# Reading an antibody interface on Ribonuclease P protein component 1, one round at a time

Target, Ribonuclease P protein component 1 from Candidatus Woesearchaeota archaeon: MHKVKKLVKDELIGRTVEIVGSANRANIGLRGRVVDETKNLLVIETSSGLKKPLKKTSVFQISYLGDKITVKGVLLMGAPEERIKTKVKNENRS

Starting antibody, heavy chain (HC) and light chain (LC), each numbered sequentially from its first residue: VH: EVQLLQSGAELVRPGALVKLSCKASGFTFYNFFIHWVKQRPEQGLEWFGWILPVNDLIIYDPKFQGKASITADTSSNTAYLQLSSLTSEDTAVYYCAGTDLYVDYLDYWGQGTSVTVSS VL: DVLMTQTPLSLPVSLGDQASISCRSSQSLLDNDGDSMLEWYLQKPGQSPKLLIYKASNRFSGVPDRFSGSGSGTDFTLKISRVEAEDLGVYYCFQVFENETTFGGGTKLEIK

This is the structural model for those sequences.
């Protein structure tokens, strides 16, 4: 439970990911490393090149804290700096 | 005001199937973890699993995975626990409990639903 | 699976006594922010459990200050500085660190 709560607020760059659901079915099963992200996209380096799935319409399995966590990309929406700011703010208030 | 309202008591026969409900009132549970917890008479609390509806993510305690099925209907703000192949060991009070994805603690408990498995 | 072990199983007290309940986890509950993801609950007879403590040491809103939680990682303690009649019931620790969350076995606080 806590790992899911942390993942949705954490930086995704550098994490291993697999696309397990997508509006573009050609993307399903693609696996790689997150190399960049925007508000609406993950940029994933795969064996067949860079892929830029939309977060909103994709489902990802992400390696995080020793687990593989399946997360709908709708939970990863927003700029990475906004999600990271939320984490830092909470830490300073605890 | 935020509440979890559970369905009424069940009296069922061995081998039957029962479906318990847990309705969120005063909030939309889409971003909530909804837990299911069993308590046999004069026994401790046993966690069955949780569902996160926004993510369609369900986690079970492995020992209950064939016994229990957890679902949610976001349009009715209702989570469900289905129990199959009932035995006397399933006679218990079943609680639902919930917390928001962004909050650090379990905050809401349903009132519990009594299930009695009787031959 | 994370095993949660509570001791004692039963704790008889007189009103006004200090009470201390131990909870031990089979693995660390410490996250990378330094928080220990452990909760304490009280269940009074015929009632649903109620949250007392979250993140090992934070009192939930409305919980009297005679309740205090301490510990980190694997070893945790709930203390009640002066037991009142309304404190009687069964206390549970609950780990929320892993996806498979786990209750302790419970500690019954009762009058001698």
């Amino acid at each position: 439970m806590h790992k899911v709560k942390k993942l949705v607020k954490d930086e995704l760059i550098g994490r291993t990911v697999e696309i397990v659901g997508s509006a573009n079915r050609a993307n399903i099963g693609l696996r790689g490393r997150v190399v960049d992200e925007t508000k609406n996209l993950l940029v994933i380096e795969t064996s067949s090149g860079l892929k830029k799935p939309l977060k909103k319409t994709s489902v990802f399995q992400i390696s995080y804290l020793g687990d593989k966590i399946t997360v709908k990309g709708v939970l990863l929406m927003g700029a990475p700096e906004e999600r990271i700011k939320t984490k830092v703010k909470n830490e300073n208030r605890s | 005001e935020v509440q979890l309202l559970q369905s009424g008591a069940e009296l069922v026969r061995p081998g039957a199937l029962v479906k318990l409900s847990c309705k969120a009132s005063g909030f939309t549970f889409y971003n909530f973890f909804i837990h299911w917890v069993k308590q046999r008479p004069e026994q401790g609390l046993e966690w069955f699993g949780w569902i996160l509806p926004v993510n369609d993510l369900i986690i079970y305690d492995p020992k209950f995975q064939g016994k229990a099925s957890i679902t949610a209907d976001t349009s009715s703000n209702t989570a469900y626990l289905q129990l199959s192949s009932l035995t006397s060991e399933d006679t218990a009070v079943y609680y639902c409990a919930g917390t928001d994805l962004y909050v650090d603690y379990l905050d809401y408990w349903g009132q519990g639903t009594s299930v009695t498995v009787s031959s | 699976d994370v095993l949660m072990t509570q001791t004692p199983l039963s704790l008889p007290v007189s009103l006004g006594d200090q009470a201390s309940i131990s909870c031990r986890s089979s693995q660390s509950l410490l996250d990378n922010d330094g928080d220990s993801m452990l909760e304490w609950y009280l269940q009074k007879p015929g009632q649903s459990p109620k949250l007392l403590i979250y993140k090992a040491s934070n009192r939930f809103s409305g919980v009297p200050d005679r309740f205090s939680g301490s510990g980190s990682g694997t070893d945790f303690t709930l203390k009640i500085s002066r037991v009142e009649a309304e404190d009687l019931g069964v206390y549970y620790c609950f780990q929320v660190f892993e996806n498979e969350t786990t209750f302790g076995g419970g500690t019954k606080l009762e009058i001698k």

Every structure and every change in binding described here was computed by a model; none was measured.

## Round 1: HC N to Q at position 55, LC D to V at position 31, LC F to L at position 97

This trio was predicted to impair binding severely, so the starting design remained the parent. In the parent, the side chain of HC N55, in CDR-H2, hydrogen-bonded to the backbone of target T70 and K72 and rested against V71 and L75. LC D31, in CDR-L1, hydrogen-bonded to target H2, and LC F97, in CDR-L3, covered H2 and K3. The model could not place the variant reliably, so its new contacts are unknown. One plausible reason is that valine cannot replace the hydrogen bond aspartate made to H2, but the three replacements were not separated.

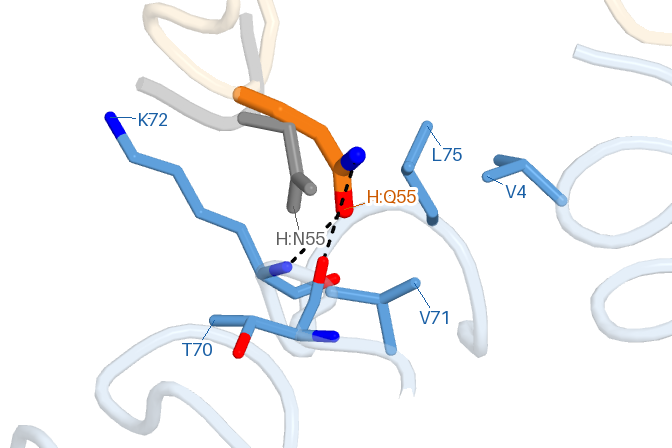
HC N to Q at position 55, with the old side chain in gray, the new one in orange and target residues V4, T70, V71, K72 and L75 in blue. Dashes in these pictures mark polar contacts in a single prediction; only those that persist from model to model count as bonds in the text.

## Round 2: HC F to L at position 33, HC V to F at position 54, LC D to S at position 33

By the model, this variant was much less likely to bind, and the parent stayed as it was. HC F33, in CDR-H1, had sat against target M1, V4 and K5, while HC V54, in CDR-H2, touched L75. LC D33, in CDR-L1, formed a salt bridge with target K6. No dependable placement was found for the variant. Serine carries no charge, so losing the attraction to K6 may have contributed; how much each replacement mattered is unknown.

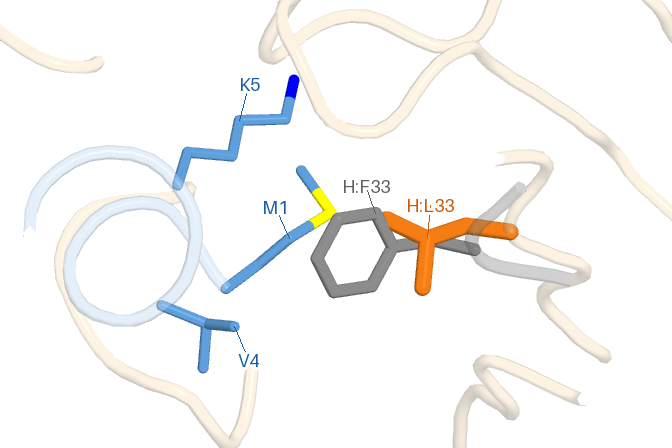
HC F to L at position 33, laid onto the parent's pose beside target M1, V4 and K5.

## Round 3: LC V to Y at position 96, LC N to L at position 99

The pair outperformed the parent in silico and was carried forward. Both residues sit in CDR-L3. Y96 kept what V96 had done, lying against target M1 and pairing backbone to backbone with H2. At position 99 the contact changed in kind: the asparagine side chain had hydrogen-bonded to the backbone of M1, whereas leucine packed against I69. Swapping a polar contact for a greasy one probably suited I69, though the gain belongs to the pair.

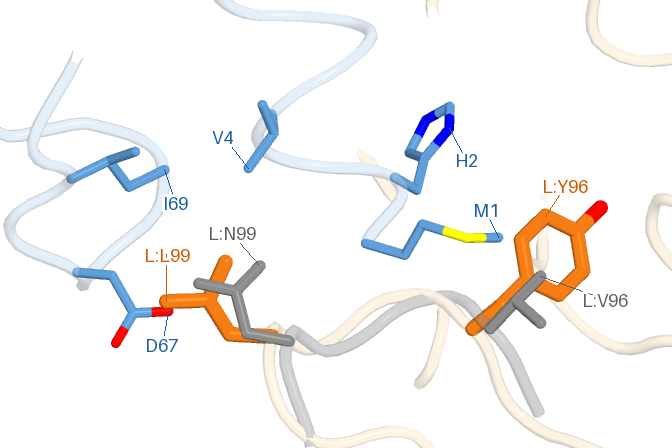
LC N to L at position 99 and V to Y at position 96, with target M1, H2, V4, D67 and I69.

## Round 4: HC V to Y at position 103, HC Y to N at position 105, LC F to W at position 97

Predicted affinity increased again, and this variant became the parent. In CDR-H3, V103 had only grazed target K5 and E91; Y103 made a backbone hydrogen bond to K5. Position 105 had no steady target contact before or after. In CDR-L3, W97 kept F97's contacts with H2 and K3, extended them to K6 and L65, and added backbone pairing with M1 and K3.

There were costs: HC L101 no longer packed on V4, HC Y102 lost a backbone hydrogen bond to K9, and LC D31 lost its hydrogen bond to H2. Tryptophan's larger aromatic surface may have outweighed them, but no variant isolated it.

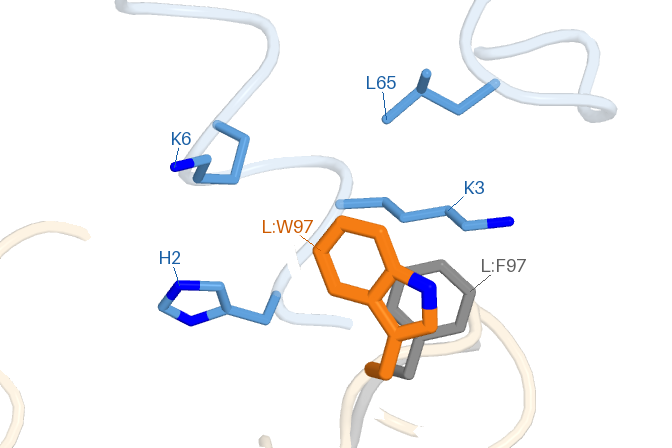
LC F to W at position 97, with target H2, K3, K6 and L65.

## Round 5: LC L to I at position 99, LC T to A at position 101

This pair was computed to be strongly unfavorable, and the parent was retained. L99 had packed on target D67 and I69; I99 still met I69 and gained backbone pairing with M1. T101, also in CDR-L3, had scarcely reached M1, and A101 made no steady contact. Elsewhere, HC Y102 regained its backbone hydrogen bond to K9, while LC W97 lost its pairing with M1. These modest shifts do not explain so large a drop.

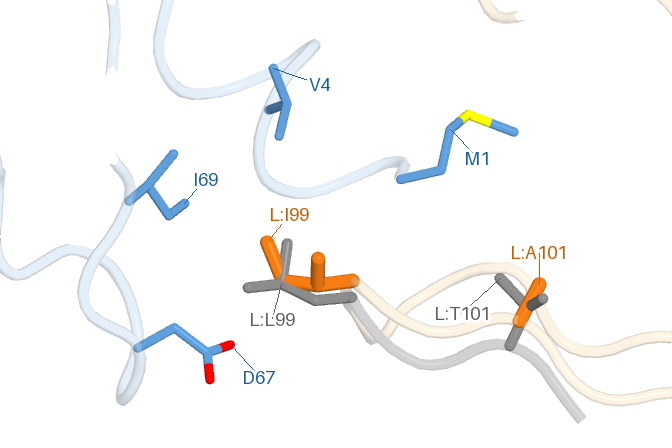
LC L to I at position 99 and T to A at position 101, with target M1, V4, D67 and I69.

## Round 6: HC F to V at position 27, LC L to Y at position 99, LC T to S at position 101

The variant underperformed the parent in silico by a wide margin and was set aside. In the parent, HC F27, in CDR-H1, made slight contact with target S94, and LC T101 did much the same with M1. LC L99 was the more engaged residue, held against D67 and I69. The variant's own contacts could not be modelled with confidence. Tyrosine is bulkier and more polar than leucine, which may have suited the spot beside I69 poorly, but the other two replacements share the blame.

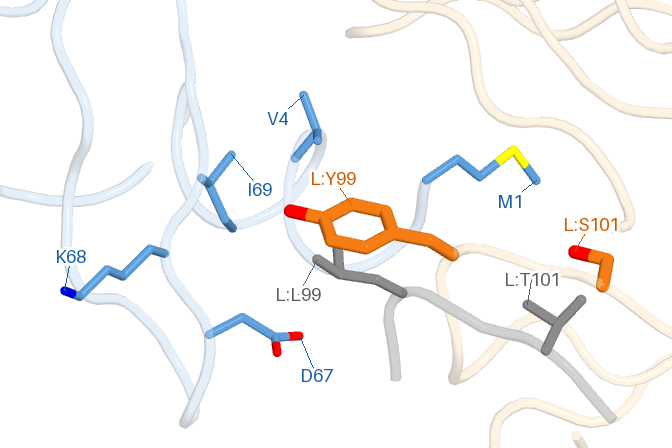
LC L to Y at position 99 and T to S at position 101, with target M1, V4, D67, K68 and I69.

## Round 7: HC D to F at position 56, LC D to N at position 31

This double replacement was predicted to impair binding badly, leaving the parent in place. Both aspartates had faced lysines: HC D56, in CDR-H2, formed a salt bridge with target K72 and packed on it, and LC D31, in CDR-L1, formed one with K6. The variant had no trustworthy pose. Both replacements removed a negative charge opposite a positive one, the likeliest reason for the loss, although the two were not tested apart.

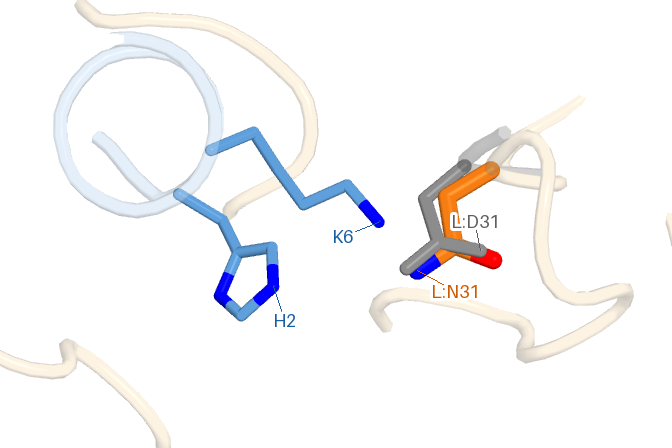
LC D to N at position 31, laid onto the parent's pose beside target H2 and K6.

## Round 8: HC L to K at position 52, HC L to I at position 101, HC Y to N at position 103

By the model, the triple variant was far less likely to bind, and the parent was kept. HC L52, in CDR-H2, had made only slight contact with target V4. In CDR-H3, L101 packed on K5, and Y103 reached K5 through a backbone hydrogen bond. Where these residues ended up is uncertain. Lysine at position 52 would have brought a positive charge towards a lysine-rich stretch of the target, one possible cause among three replacements.

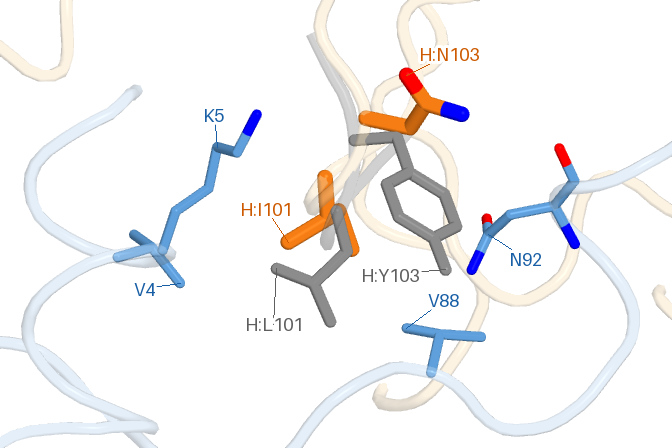
HC Y to N at position 103 and L to I at position 101, laid onto the parent's pose beside target V4, K5, V88 and N92.

## Round 9: LC N to V at position 32, LC Y to L at position 96, LC E to D at position 98

Predicted affinity decreased sharply, and the parent was unchanged. N32, in CDR-L1, had lain at the edge of target K6, D10, Y64 and L65. In CDR-L3, Y96 packed on M1 and paired with the backbone of H2, while E98 paired with the backbone of M1 and formed a salt bridge with K3, despite having D67 nearby. The variant's pose was unreliable. Aspartate keeps the charge but is shorter, so it may have reached K3 less well; the other replacements could equally have mattered.

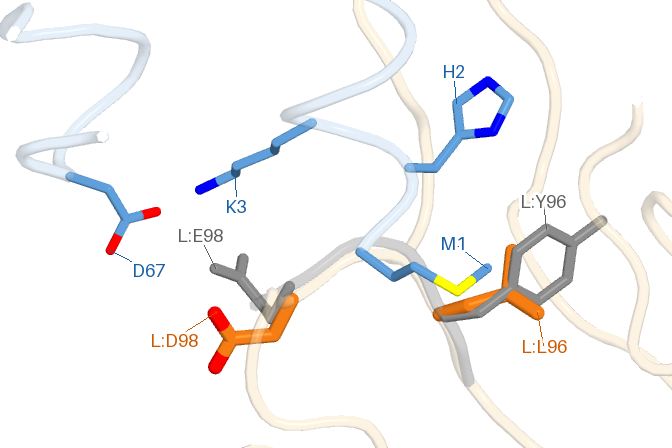
LC E to D at position 98 and Y to L at position 96, laid onto the parent's pose beside target M1, H2, K3 and D67.

## Round 10: HC L to F at position 101, HC Y to F at position 103, HC Y to L at position 108

The model saw essentially no change, so the parent was kept. All three residues sit in CDR-H3. F101 packed on target V4, K5 and V8, where L101 had touched only K5. F103 preserved the backbone hydrogen bond to K5 and added packing on K89, N90 and R93. Position 108 had no steady contact either way. LC D31 also regained its hydrogen bond to H2, while HC F33 lost its packing on V4. Why the added contacts brought no predicted gain is unclear.

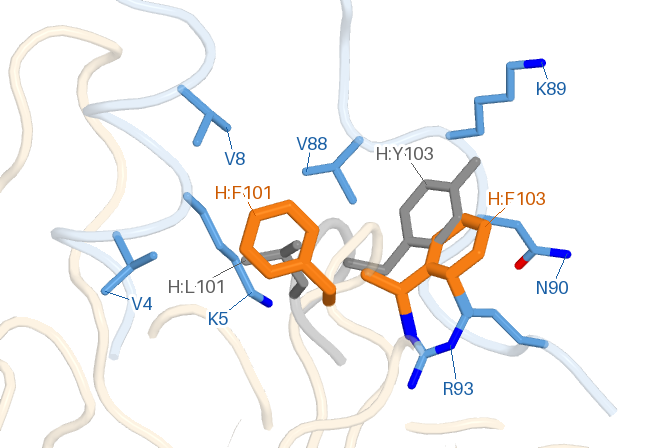
HC Y to F at position 103 and L to F at position 101, with target V4, K5, V8, V88, K89, N90 and R93.

## Round 11: HC D to W at position 56, HC Y to Q at position 108

This pair was computed to be unfavorable, and the parent stood. D56 had both packed on target K72 and formed a salt bridge with it; W56 kept only the packing. Position 108 again made no steady contact, and LC Y96 gained packing on H2. The uncharged tryptophan probably could not make up for the lost attraction to K72, though the replacement at 108 was not ruled out.

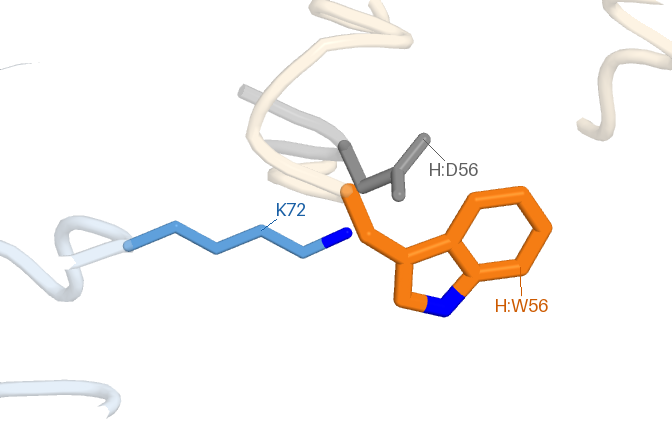
HC D to W at position 56, with target K72.

## Round 12: HC Y to S at position 103, HC L to F at position 106, LC L to I at position 99

The trio was predicted to impair binding, and the parent was retained. S103 lost the backbone hydrogen bond to target K5 and made no steady contact. Position 106, also in CDR-H3, had none before or after. I99 held the same neighbors as L99, D67 and I69, but LC W97 lost its backbone pairing with M1. HC H35, in CDR-H1, gained packing on M1. Serine's small side chain offered little to replace the contact lost at 103, a likely but unproven reason.

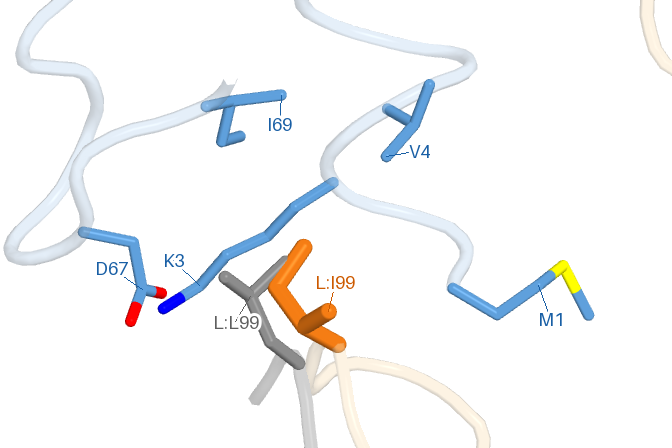
LC L to I at position 99, with target M1, K3, V4, D67 and I69.

## Round 13: HC Y to V at position 103, LC N to F at position 32, LC Y to R at position 96

The variant was much less likely to bind, by the model, and the parent was carried on. It removed the tyrosine whose backbone bonded to target K5, the asparagine skirting K6, D10, Y64 and L65, and the tyrosine lying on M1 and paired with H2. No new contacts could be assigned with confidence. Arginine at 96 would have put a positive charge near the target's basic first residues, a plausible penalty that was not tested alone.

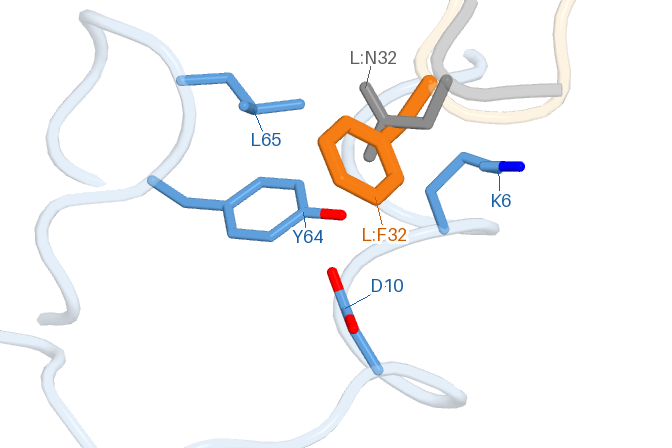
LC N to F at position 32, laid onto the parent's pose beside target K6, D10, Y64 and L65.

## Round 14: HC L to Y at position 57, HC Y to F at position 103, LC N to R at position 32

Predicted affinity was practically level with the parent's, and the parent was kept. Y57, in CDR-H2, packed on target V4, I69 and T70, which L57 had only brushed. F103 gave up the backbone hydrogen bond to K5 and packed on V88, while HC L101 took up a backbone bond to K5. R32 formed a salt bridge with D10 and packed on K6, but lay close to the like charges of K6 and R15. LC D31 gained a hydrogen bond to H2, and LC W97 lost its pairing with M1. Attraction and repulsion around R32 may have largely canceled.

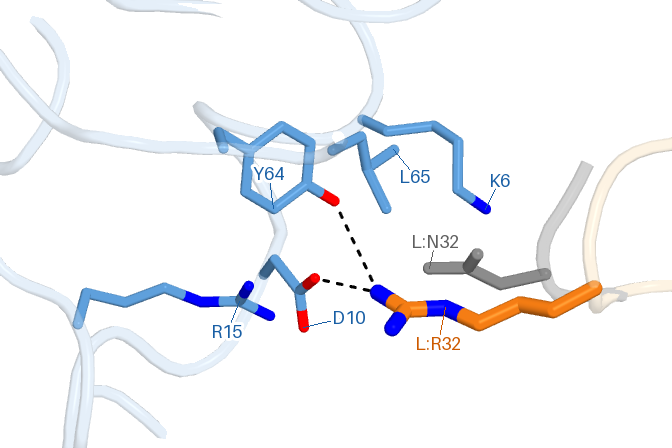
LC N to R at position 32, with target K6, D10, R15, Y64 and L65.

## Round 15: HC D to N at position 100, HC L to S at position 106

The pair performed about as well as the parent in silico, so nothing was carried forward. In CDR-H3, N100 kept D100's backbone hydrogen bond to target K5 and added a hydrogen bond to E91. Position 106 remained without steady contact. HC Y102 gained a backbone hydrogen bond to K9 and packing on K87. Asparagine, being uncharged, may sit more easily beside acidic E91, yet these additions produced no predicted advantage.

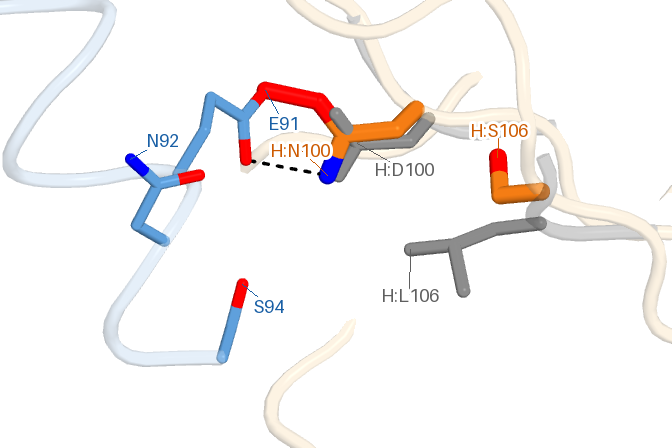
HC D to N at position 100 and L to S at position 106, with target E91, N92 and S94.

## Round 16: HC N to R at position 55, LC N to H at position 32

This pair was predicted to impair binding severely, and the parent was left unchanged. N55's side chain had hydrogen-bonded to the backbone of target T70 and K72 while packing on V71 and L75; N32 had made only marginal contact. The variant could not be positioned reliably. Arginine would have placed a large positive side chain near K72, which may explain part of the loss, though histidine at 32 remains a possible contributor.

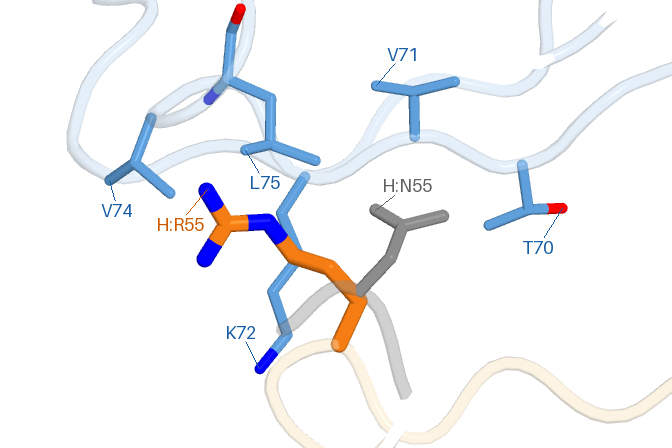
HC N to R at position 55, laid onto the parent's pose beside target T70, V71, K72, V74 and L75.

## The final design

The overall best was the design that emerged from round 4. It carried LC Y96, W97 and L99 and HC Y103 and N105, and was predicted to bind far better than the starting antibody. Its modelled interface was only moderately certain.

Final antibody, HC and LC: VH: EVQLLQSGAELVRPGALVKLSCKASGFTFYNFFIHWVKQRPEQGLEWFGWILPVNDLIIYDPKFQGKASITADTSSNTAYLQLSSLTSEDTAVYYCAGTDLYYDNLDYWGQGTSVTVSS VL: DVLMTQTPLSLPVSLGDQASISCRSSQSLLDNDGDSMLEWYLQKPGQSPKLLIYKASNRFSGVPDRFSGSGSGTDFTLKISRVEAEDLGVYYCFQYWELETTFGGGTKLEIK

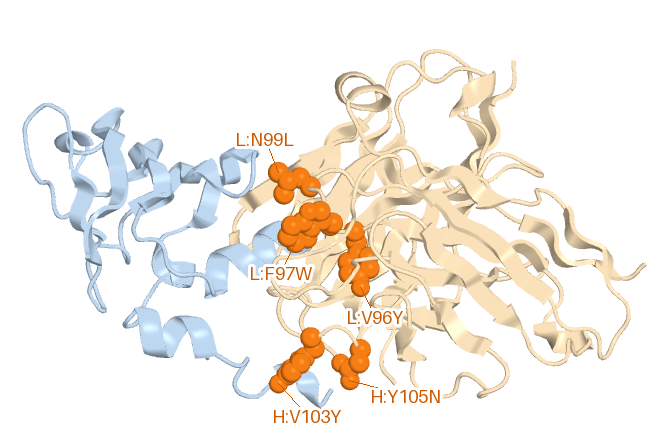
The whole final complex, with the target in pale blue, the binder in pale orange and the side chains that differ from the start as orange spheres.

## What this target wants from a binder

The predictions favored negative charge opposite the target's lysines. HC D56 faced K72, LC D31 and D33 faced K6, and LC E98 faced K3. Every variant that altered one of these fell behind, although always with other replacements aboard.

In CDR-L3, the best design used broad aromatics at 96 and 97, over M1, H2 and K3, and leucine at 99 against I69. Isoleucine and tyrosine at 99 appeared only in losing combinations. HC F33 added another aromatic surface over M1, V4 and K5.

HC N55 was best left alone: its side chain bonded to the target's backbone, and both the longer glutamine and the charged arginine came with large predicted losses. At HC 103, tyrosine and phenylalanine both featured in competitive designs, while asparagine, serine and valine appeared only in weaker ones. HC 57, HC 100 and HC 101 tolerated Y, N and F respectively, without predicted gain.

The main thing to avoid was added positive charge near the target's lysines, as with K52, R55 or R96 in losing sets. LC R32 was the instructive exception: with acidic D10 in reach, it was tolerated. Since most replacements were tested in groups, these are leanings rather than rules.